Nanobody design review: the DUF3081 domain-containing protein of Shewanella colwelliana

Target sequence: METQIKFTKALLAYSRVTHCGEKTARGYQFNDVEVWADFDGYTCYMQSGGVTLTLLFHGKFLLEYDSRDKLKRFIRQLDKLAH

Starting nanobody, numbered sequentially along its chain: QVQLVESGGGLVQAGGSLRLSCAASGRTSSINAMGWFRQAPGKEREIVGAIDWSDGSTYYADSVRGRVTISRDYAQNTVYLQMNSLKPEDTAVYYCAAAVLDPSVRPGRILYDFYWGQGTQVTVSS

Backbone model:
């Protein structure tokens, strides 16, 4: 019963935060979600509520979380942003 | 172990159209999404768009929005990129990509690996 993140939804949410969010020291924030990229542009990060999604456009897409409840809340935040 | 084979690249005049195809083979049951990236000379590889493999939802980068359509044949594990109103700026090597769930999932992590095709050249003349 693993909760999965849809890659297209993650991309839509990232795009929403960069277009609608306020600039932060390292990226953009909209609601509880912050996004940023490494200076090379190939590693992108999205973080909310103790959950980090790392997008490595050269190799992998990694989600790190410390509880299923936090993961579930993160997915709901992505759902809101992708609409 | 997923192999991706692109086809359909070539030379086209500005304002023209081109359709790329990419067929996936191997261990395709764990494909989460497929998509297209491109790399122009002297530039970094950038996403063009992607399609969720289960429900067909799409994402398009701003630079191509309104000019491209991604579609899939779920049964044949094939993704398509239809490009219209092509500009010289669209000249690049186009790469097919697949995001595949890594079976070594651990508590607290979910990992998808990207698999890549060899690329197909698209050249748009002015």
């Amino acid at each position: 019963m693993e909760t999965q993140i849809k890659f297209t939804k993650a991309l839509l949410a990232y795009s929403r935060v960069t277009h609608c969010g306020e600039k932060t020291a390292r990226g953009y924030q909209f609601n509880d979600v912050e996004v940023w990229a490494d200076f090379d542009g190939y590693t992108c990060y999205m973080q909310s509520g103790g959950v980090t999604l790392t997008l490595l456009f050269h190799g992998k897409f990694l989600l790190e979380y410390d509880s299923r409840d936090k993961l579930k809340r993160f997915i709901r935040q992505l759902d809101k942003l992708a609409h | 172990q997923v192999q991706l084979v692109e086809s359909g690249g070539g030379l086209v005049q500005a304002g023209g159209s081109l359709r790329l195809s990419c067929a996936a083979s191997g261990r395709t049951s764990s494909i989460n999404a497929m998509g297209w990236f491109r790399q122009a000379p002297g530039k970094e590889r950038e996403i063009v768009g992607a399609i969720d493999w289960s429900d067909g939802s799409t994402y398009y980068a701003d630079s191509v929005r309104g000019r491209v359509t991604i579609s899939r044949d779920y049964a044949q594990n094939t993704v398509y990129l239809q490009m219209n109103s092509l500009k010289p700026e669209d000249t690049a090597v186009y790469y097919c990509a697949a995001a595949v769930l890594d079976p070594s999932v651990r508590p607290g992590r979910i990992l998808y690996d990207f698999y890549w095709g060899q690329g197909t050249q698209v050249t748009v003349s002015s």

All structures and effects on binding described here are computational predictions, not measurements.

Round 1. When I110→R is applied, contact with the target should weaken sharply. In the starting design, CDR3 residue I110 forms a backbone hydrogen bond with target L63 and rests against target L63 and Y65. The variant cannot be placed reliably on the target. A long, charged side chain probably suits this largely nonpolar patch less well than isoleucine.

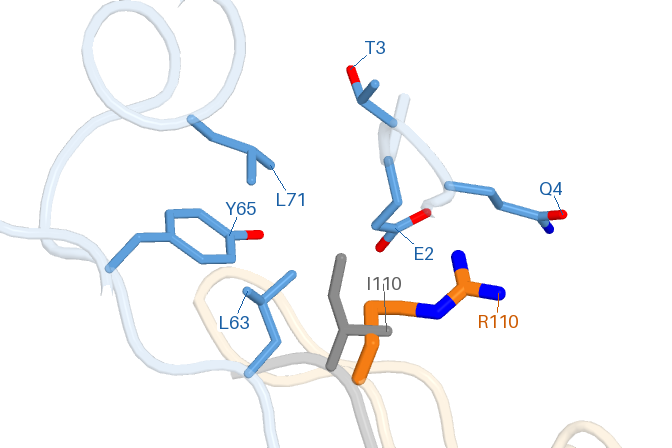
I110→R near target L63, Y65 and L71, with the old side chain gray, the new one orange and target residues blue. Here and below, any dashes link polar atoms that lie close in one sampled model; the description keeps to bonds found in a majority of the models.

Round 2. In the S54→T/R109→S variant, predicted recognition of the target is poorer than in the working design, still the starting sequence. S54 in CDR2 only grazes target K6, while R109 in CDR3 lies against target L62. Serine may be too short to cover that leucine, but no dependable binding arrangement emerges, and the two changes cannot be separated.

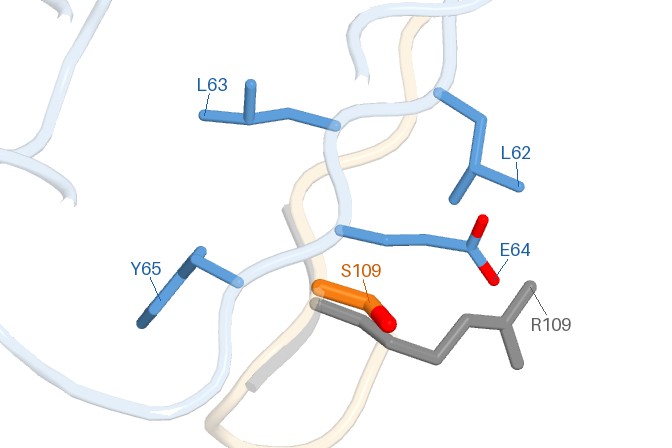
R109→S beside target L62, L63, E64 and Y65.

Round 3. One would expect the D52→E/F114→Y variant to bind far more weakly than the working design. D52 in CDR2 contacts target K6. F114 in CDR3 nestles among target F7, F57, G59 and F61 and shares a backbone hydrogen bond with G59. A hydroxyl may be awkward in that aromatic pocket, although the variant's position is too uncertain to show it.

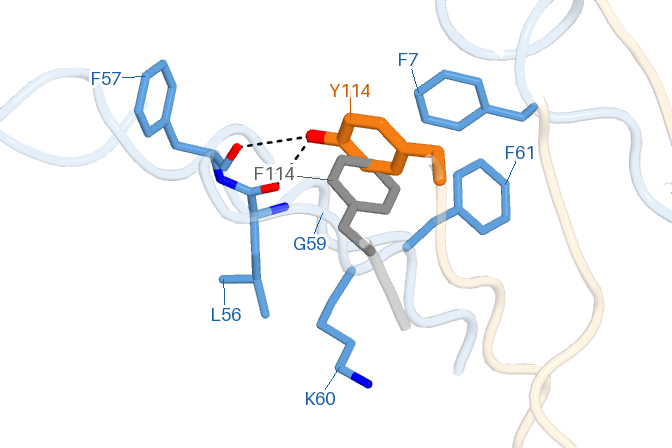
F114→Y among target F7, F57, G59 and F61.

Round 4. With D52→E alone, contact with the target should weaken, and the complex is again poorly defined. Glutamate keeps the negative charge next to target K6 but reaches farther, so charge alone seems insufficient here. The loss is smaller than in round 3, suggesting that F114→Y carries a cost of its own.

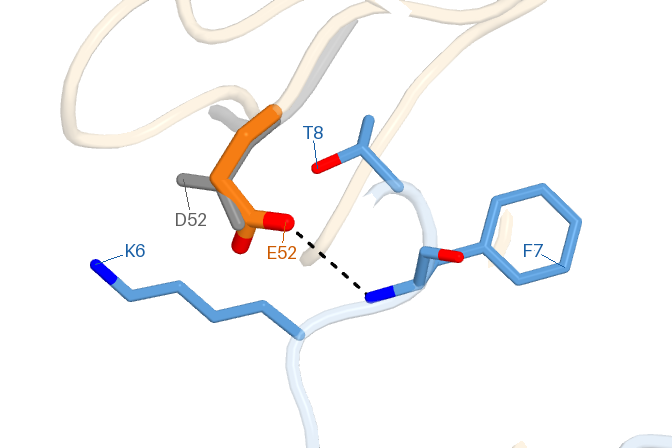
D52→E beside target K6, F7 and T8.

Round 5. In the Y59→H/Y112→F variant, predicted recognition is much poorer than in the working design. Y59 in CDR2 covers T8, L11 and L12 on a target helix, and Y112 in CDR3 meets target F61 through both packing and a backbone hydrogen bond. One change shrinks a ring and the other removes a hydroxyl. With no trustworthy arrangement to inspect, either could be responsible.

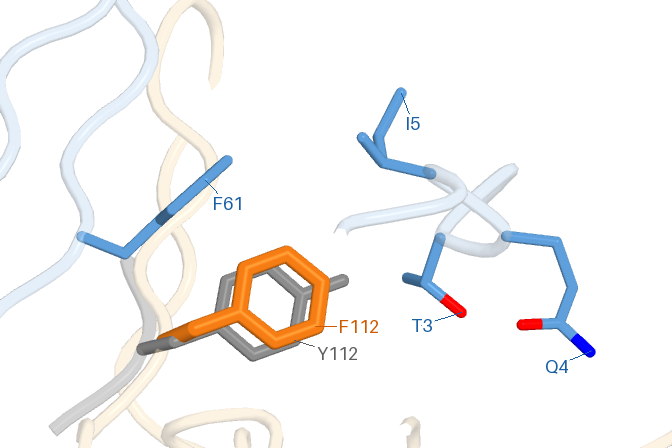
Y112→F near target Q4, I5 and F61.

Round 6. One would expect A50→V/D52→I to bind far more weakly than the working design. In CDR2, A50 touches target F7 and D52 touches target K6. The variant finds no convincing fit. Branched side chains might crowd this stretch, and isoleucine removes a negative charge beside the lysine, but neither effect is isolated.

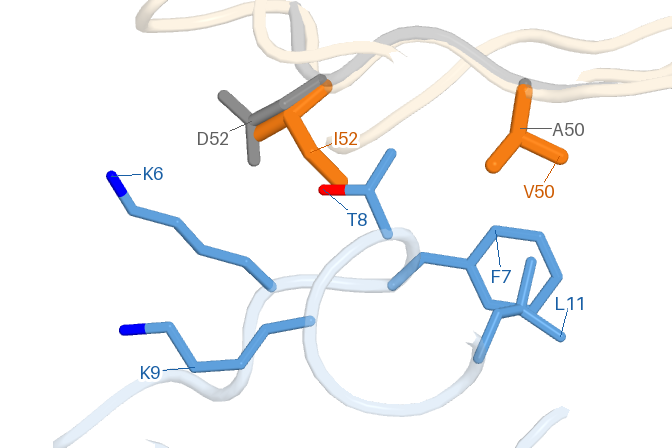
A50→V/D52→I laid onto the earlier design's pose, near target K6, F7, T8 and L11.

Round 7. When V105→S is applied, contact with the target should strengthen, and this variant becomes the working design. Neither valine nor serine at this CDR3 position touches the target consistently. Elsewhere, the backbone of binder G108 gains another hydrogen bond to target Y65, while framework I47 loses contact with target L11. The benefit may come indirectly through the loop's shape, since no direct contact explains it.

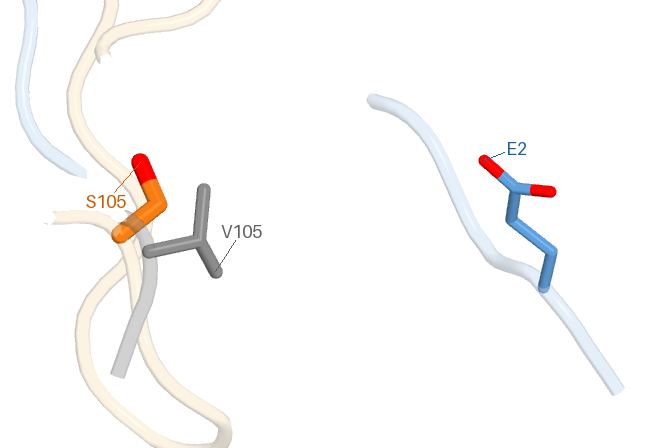
V105→S with target E2.

Round 8. In the D52→N/Y112→M variant, predicted recognition is far poorer than in the working design. Binder D52, now against target K6 and T8, loses its charge, and binder Y112 loses the ring that lies on target F61. No reliable complex results. Both losses are plausible causes, and their shares are unknown.

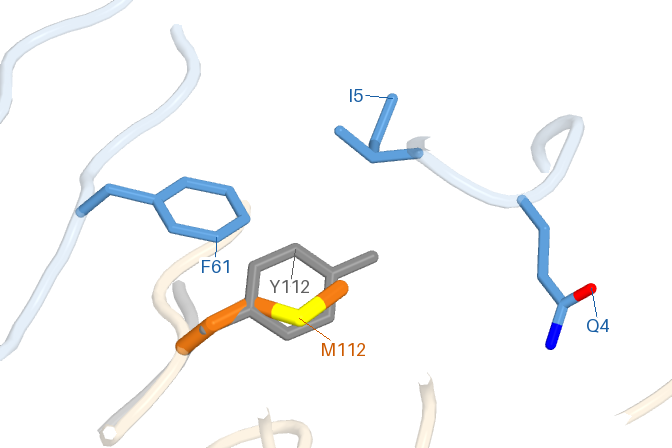
Y112→M near target Q4, I5 and F61.

Round 9. One would expect the A99→L/F114→L variant to bind more tightly than the working design, and both CDR3 changes are carried forward. A99 merely brushes target F61, whereas L99 packs against target F7 and F61. L114 gives up the phenylalanine's contacts with target F7, K60 and F61, but keeps those with F57 and G59, including the backbone hydrogen bond. Framework F37 also picks up contact with target F57. The leucines appear to share the aromatic pocket between them, though neither can be credited alone.

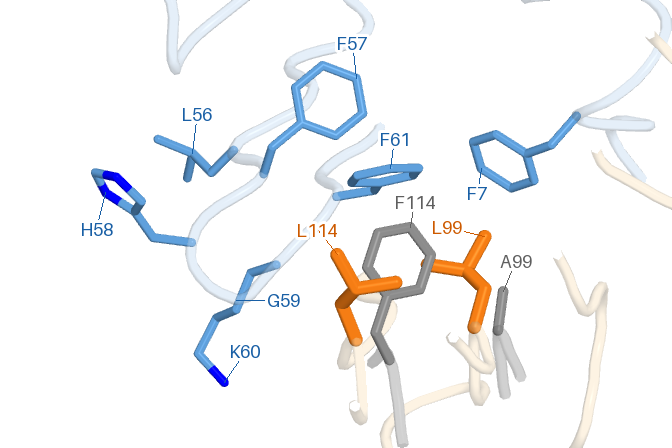
A99→L/F114→L among target F7, F57, G59 and F61.

Round 10. When G108→S is applied, contact with the target should weaken greatly. G108 in CDR3 hydrogen-bonds to target Y65 through its backbone, while the serine variant has no well-defined placement. Glycine tolerates backbone angles that other residues find costly, which may matter in this part of the loop.

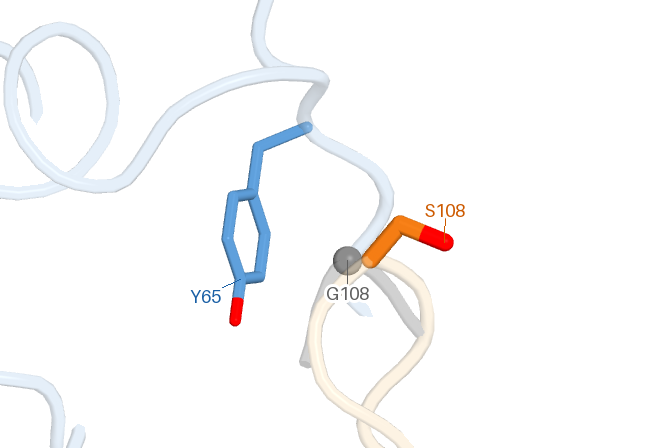
G108→S beside target Y65.

Round 11. In the R109→Y/L114→I variant, predicted recognition is poorer than in the working design. Binder Y109 lies against target L62, as the arginine does. Binder I114 keeps the packing and backbone hydrogen bond with target G59 but no longer reaches target F57. That missing contact is a possible cause, though the tyrosine may also contribute.

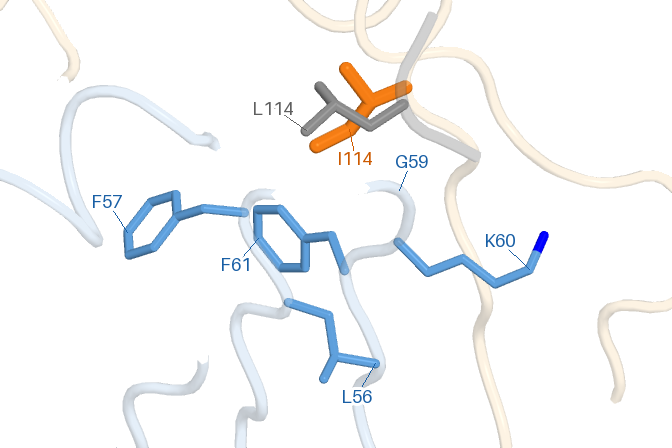
L114→I near target F57, G59 and F61.

Round 12. One would expect L114→Y to bind more weakly than the working design. Tyrosine touches more of the target, adding F7 and K60 to F57 and G59, but the backbone hydrogen bond to G59 disappears. So does a salt bridge from neighboring binder D113 to target K60. The larger ring seems to gain packing at the expense of CDR3's alignment with the target strand.

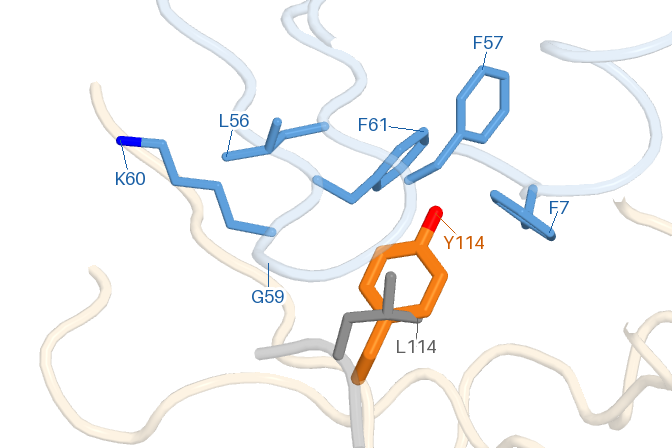
L114→Y among target F7, F57, G59 and K60.

Round 13. When A50→F/T58→I is applied in CDR2, contact with the target should weaken. A50 now only skims target T8 and L11, while F50 packs against target F7. Binder position 58 remains marginal to target T8 and L12 with either residue. In the framework, W116 gains contact with target H58, but F37 loses target F57. As in round 6, extra bulk at position 50 may disturb the fit, although it is not tested alone.

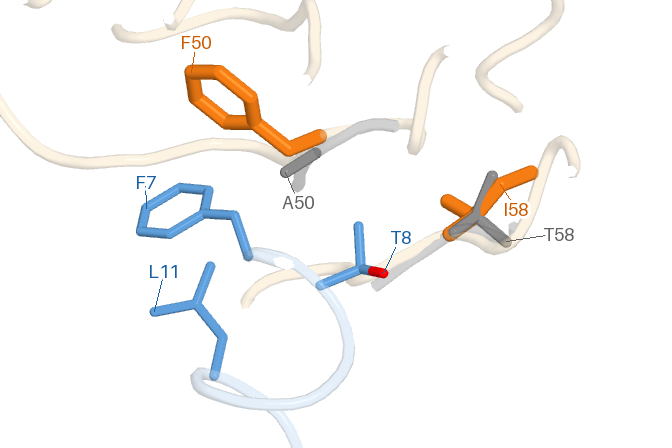
A50→F/T58→I near target F7, T8 and L11.

Round 14. In the Y59→H/L99→D variant, predicted recognition falls below that of the working design. Binder H59 retains only target L12, giving up T8 and L11. Binder D99 still touches target F7 and F61 and hydrogen-bonds to the F7 backbone, but brings a charge into a nonpolar pocket. The whole nanobody shifts: A33 meets target K6, F37 moves from target F57 to F7 and L11, and framework E44 loses its hydrogen bond and packing with target Y42. Either change could drive the movement.

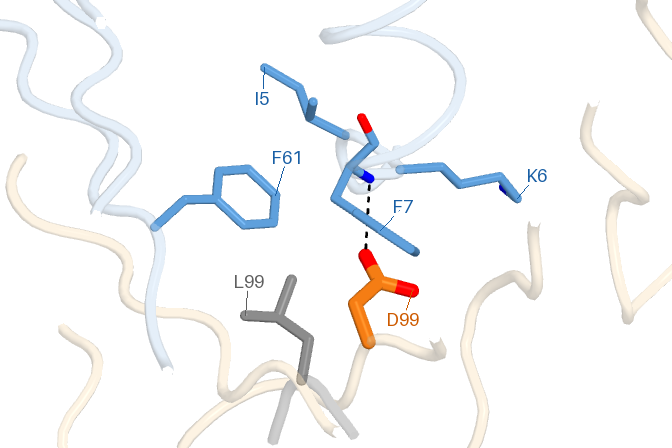
L99→D near target I5, K6, F7 and F61.

Round 15. One would expect the G108→L variant to bind more weakly than the working design. Leucine preserves the backbone hydrogen bonds to target Y65 and adds packing against target Y65 and S67, yet binder F37 loses target F57. The local contacts do not explain the decline. Both replacements suggest a preference for glycine, with leucine's packing perhaps making it less costly than serine.

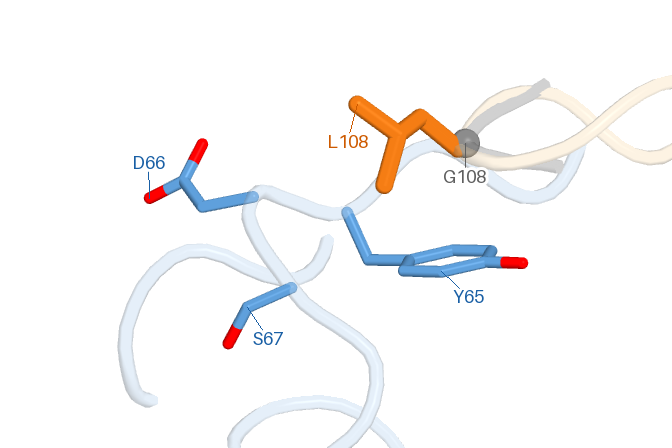
G108→L beside target Y65, D66 and S67.

Round 16. When L114→V is applied, contact with the target should weaken substantially. Valine keeps the backbone hydrogen bond to target G59 and touches target G59 and F61, but both it and binder F37 lose target F57. Together with round 11, this suggests that side chains branching close to the backbone fail to cover F57 as leucine does.

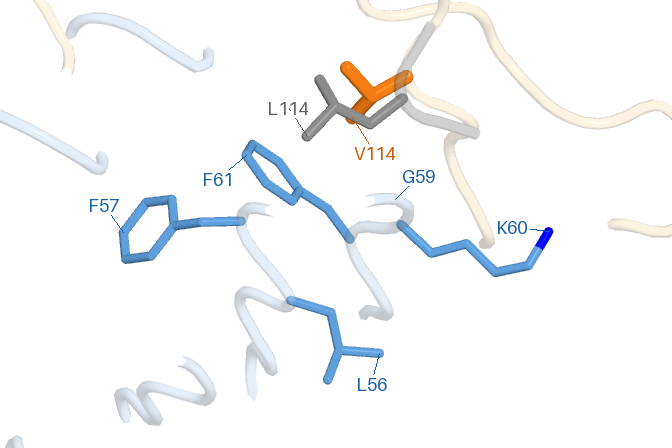
L114→V near target F57, G59 and F61.

Round 17. In the S57→K variant, predicted recognition is poorer than in the working design. S57 in CDR2 hydrogen-bonds to target T8, whereas lysine makes only glancing contact with target T8, L12 and A82. Binder D52 gains packing against T8, apparently too little to compensate for the lost bond.

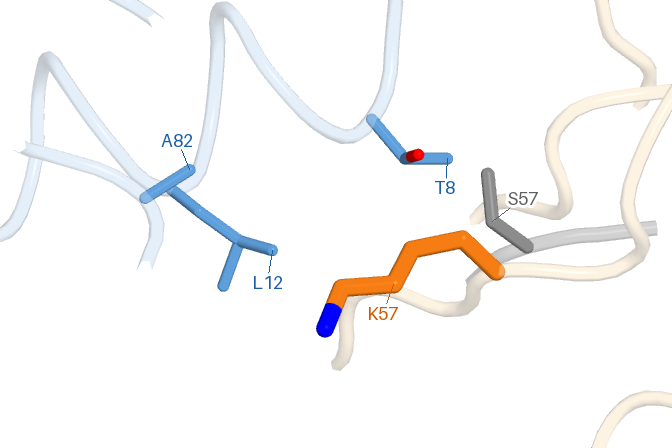
S57→K near target T8, L12 and A82.

The best design overall is the round 9 variant, carrying A99→L/V105→S/F114→L. It is predicted to bind far better than the starting nanobody, with moderate confidence in the modelled interface.

Final sequence: QVQLVESGGGLVQAGGSLRLSCAASGRTSSINAMGWFRQAPGKEREIVGAIDWSDGSTYYADSVRGRVTISRDYAQNTVYLQMNSLKPEDTAVYYCAALVLDPSSRPGRILYDLYWGQGTQVTVSS

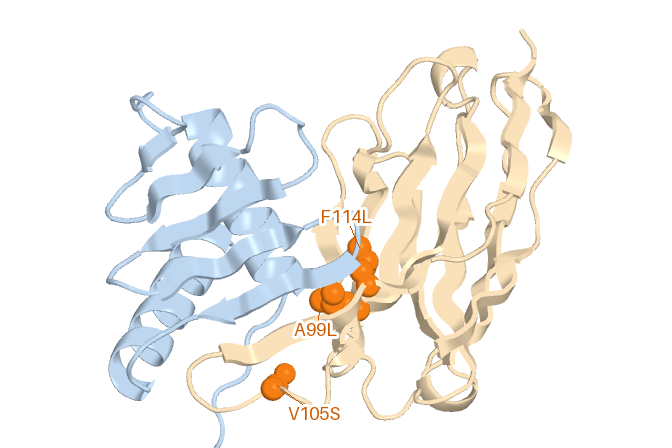
The final complex, with the target pale blue, the binder pale orange and side chains that differ from the start shown as orange spheres.

The predictions favor a CDR3 that runs along the target strand, with backbone hydrogen bonds from binder positions 108, 110, 112 and 114 to target Y65, L63, F61 and G59, respectively. They favor glycine at 108, nonpolar isoleucine at 110 and, less conclusively, tyrosine at 112. Binder R109 and L111 cover target L62, and D113 pairs with target K60. The aromatic patch of target F7, F57 and F61 is best served by leucines at binder 99 and 114, supported by framework F37. Serine is preferred to valine at binder 105, despite making no steady contact.

In CDR2, the predictions favor short polar residues: D52 and D55 by target K6, and S57 bonded to target T8. Binder Y59 spans the adjoining helix surface, while framework E44 and D62 hydrogen-bond to target Y42 and H19.

The changes to avoid, on these predictions, are arginine at binder 110, serine or leucine at 108, tyrosine or valine at 114, glutamate at 52 and lysine at 57. Bulk at 50, histidine at 59, aspartate at 99 and isoleucine at 114 are also suspect, though they appear only alongside other changes. Added packing does not pay off in the variants that give up the backbone bond to target G59 or the contact between binder F37 and target F57.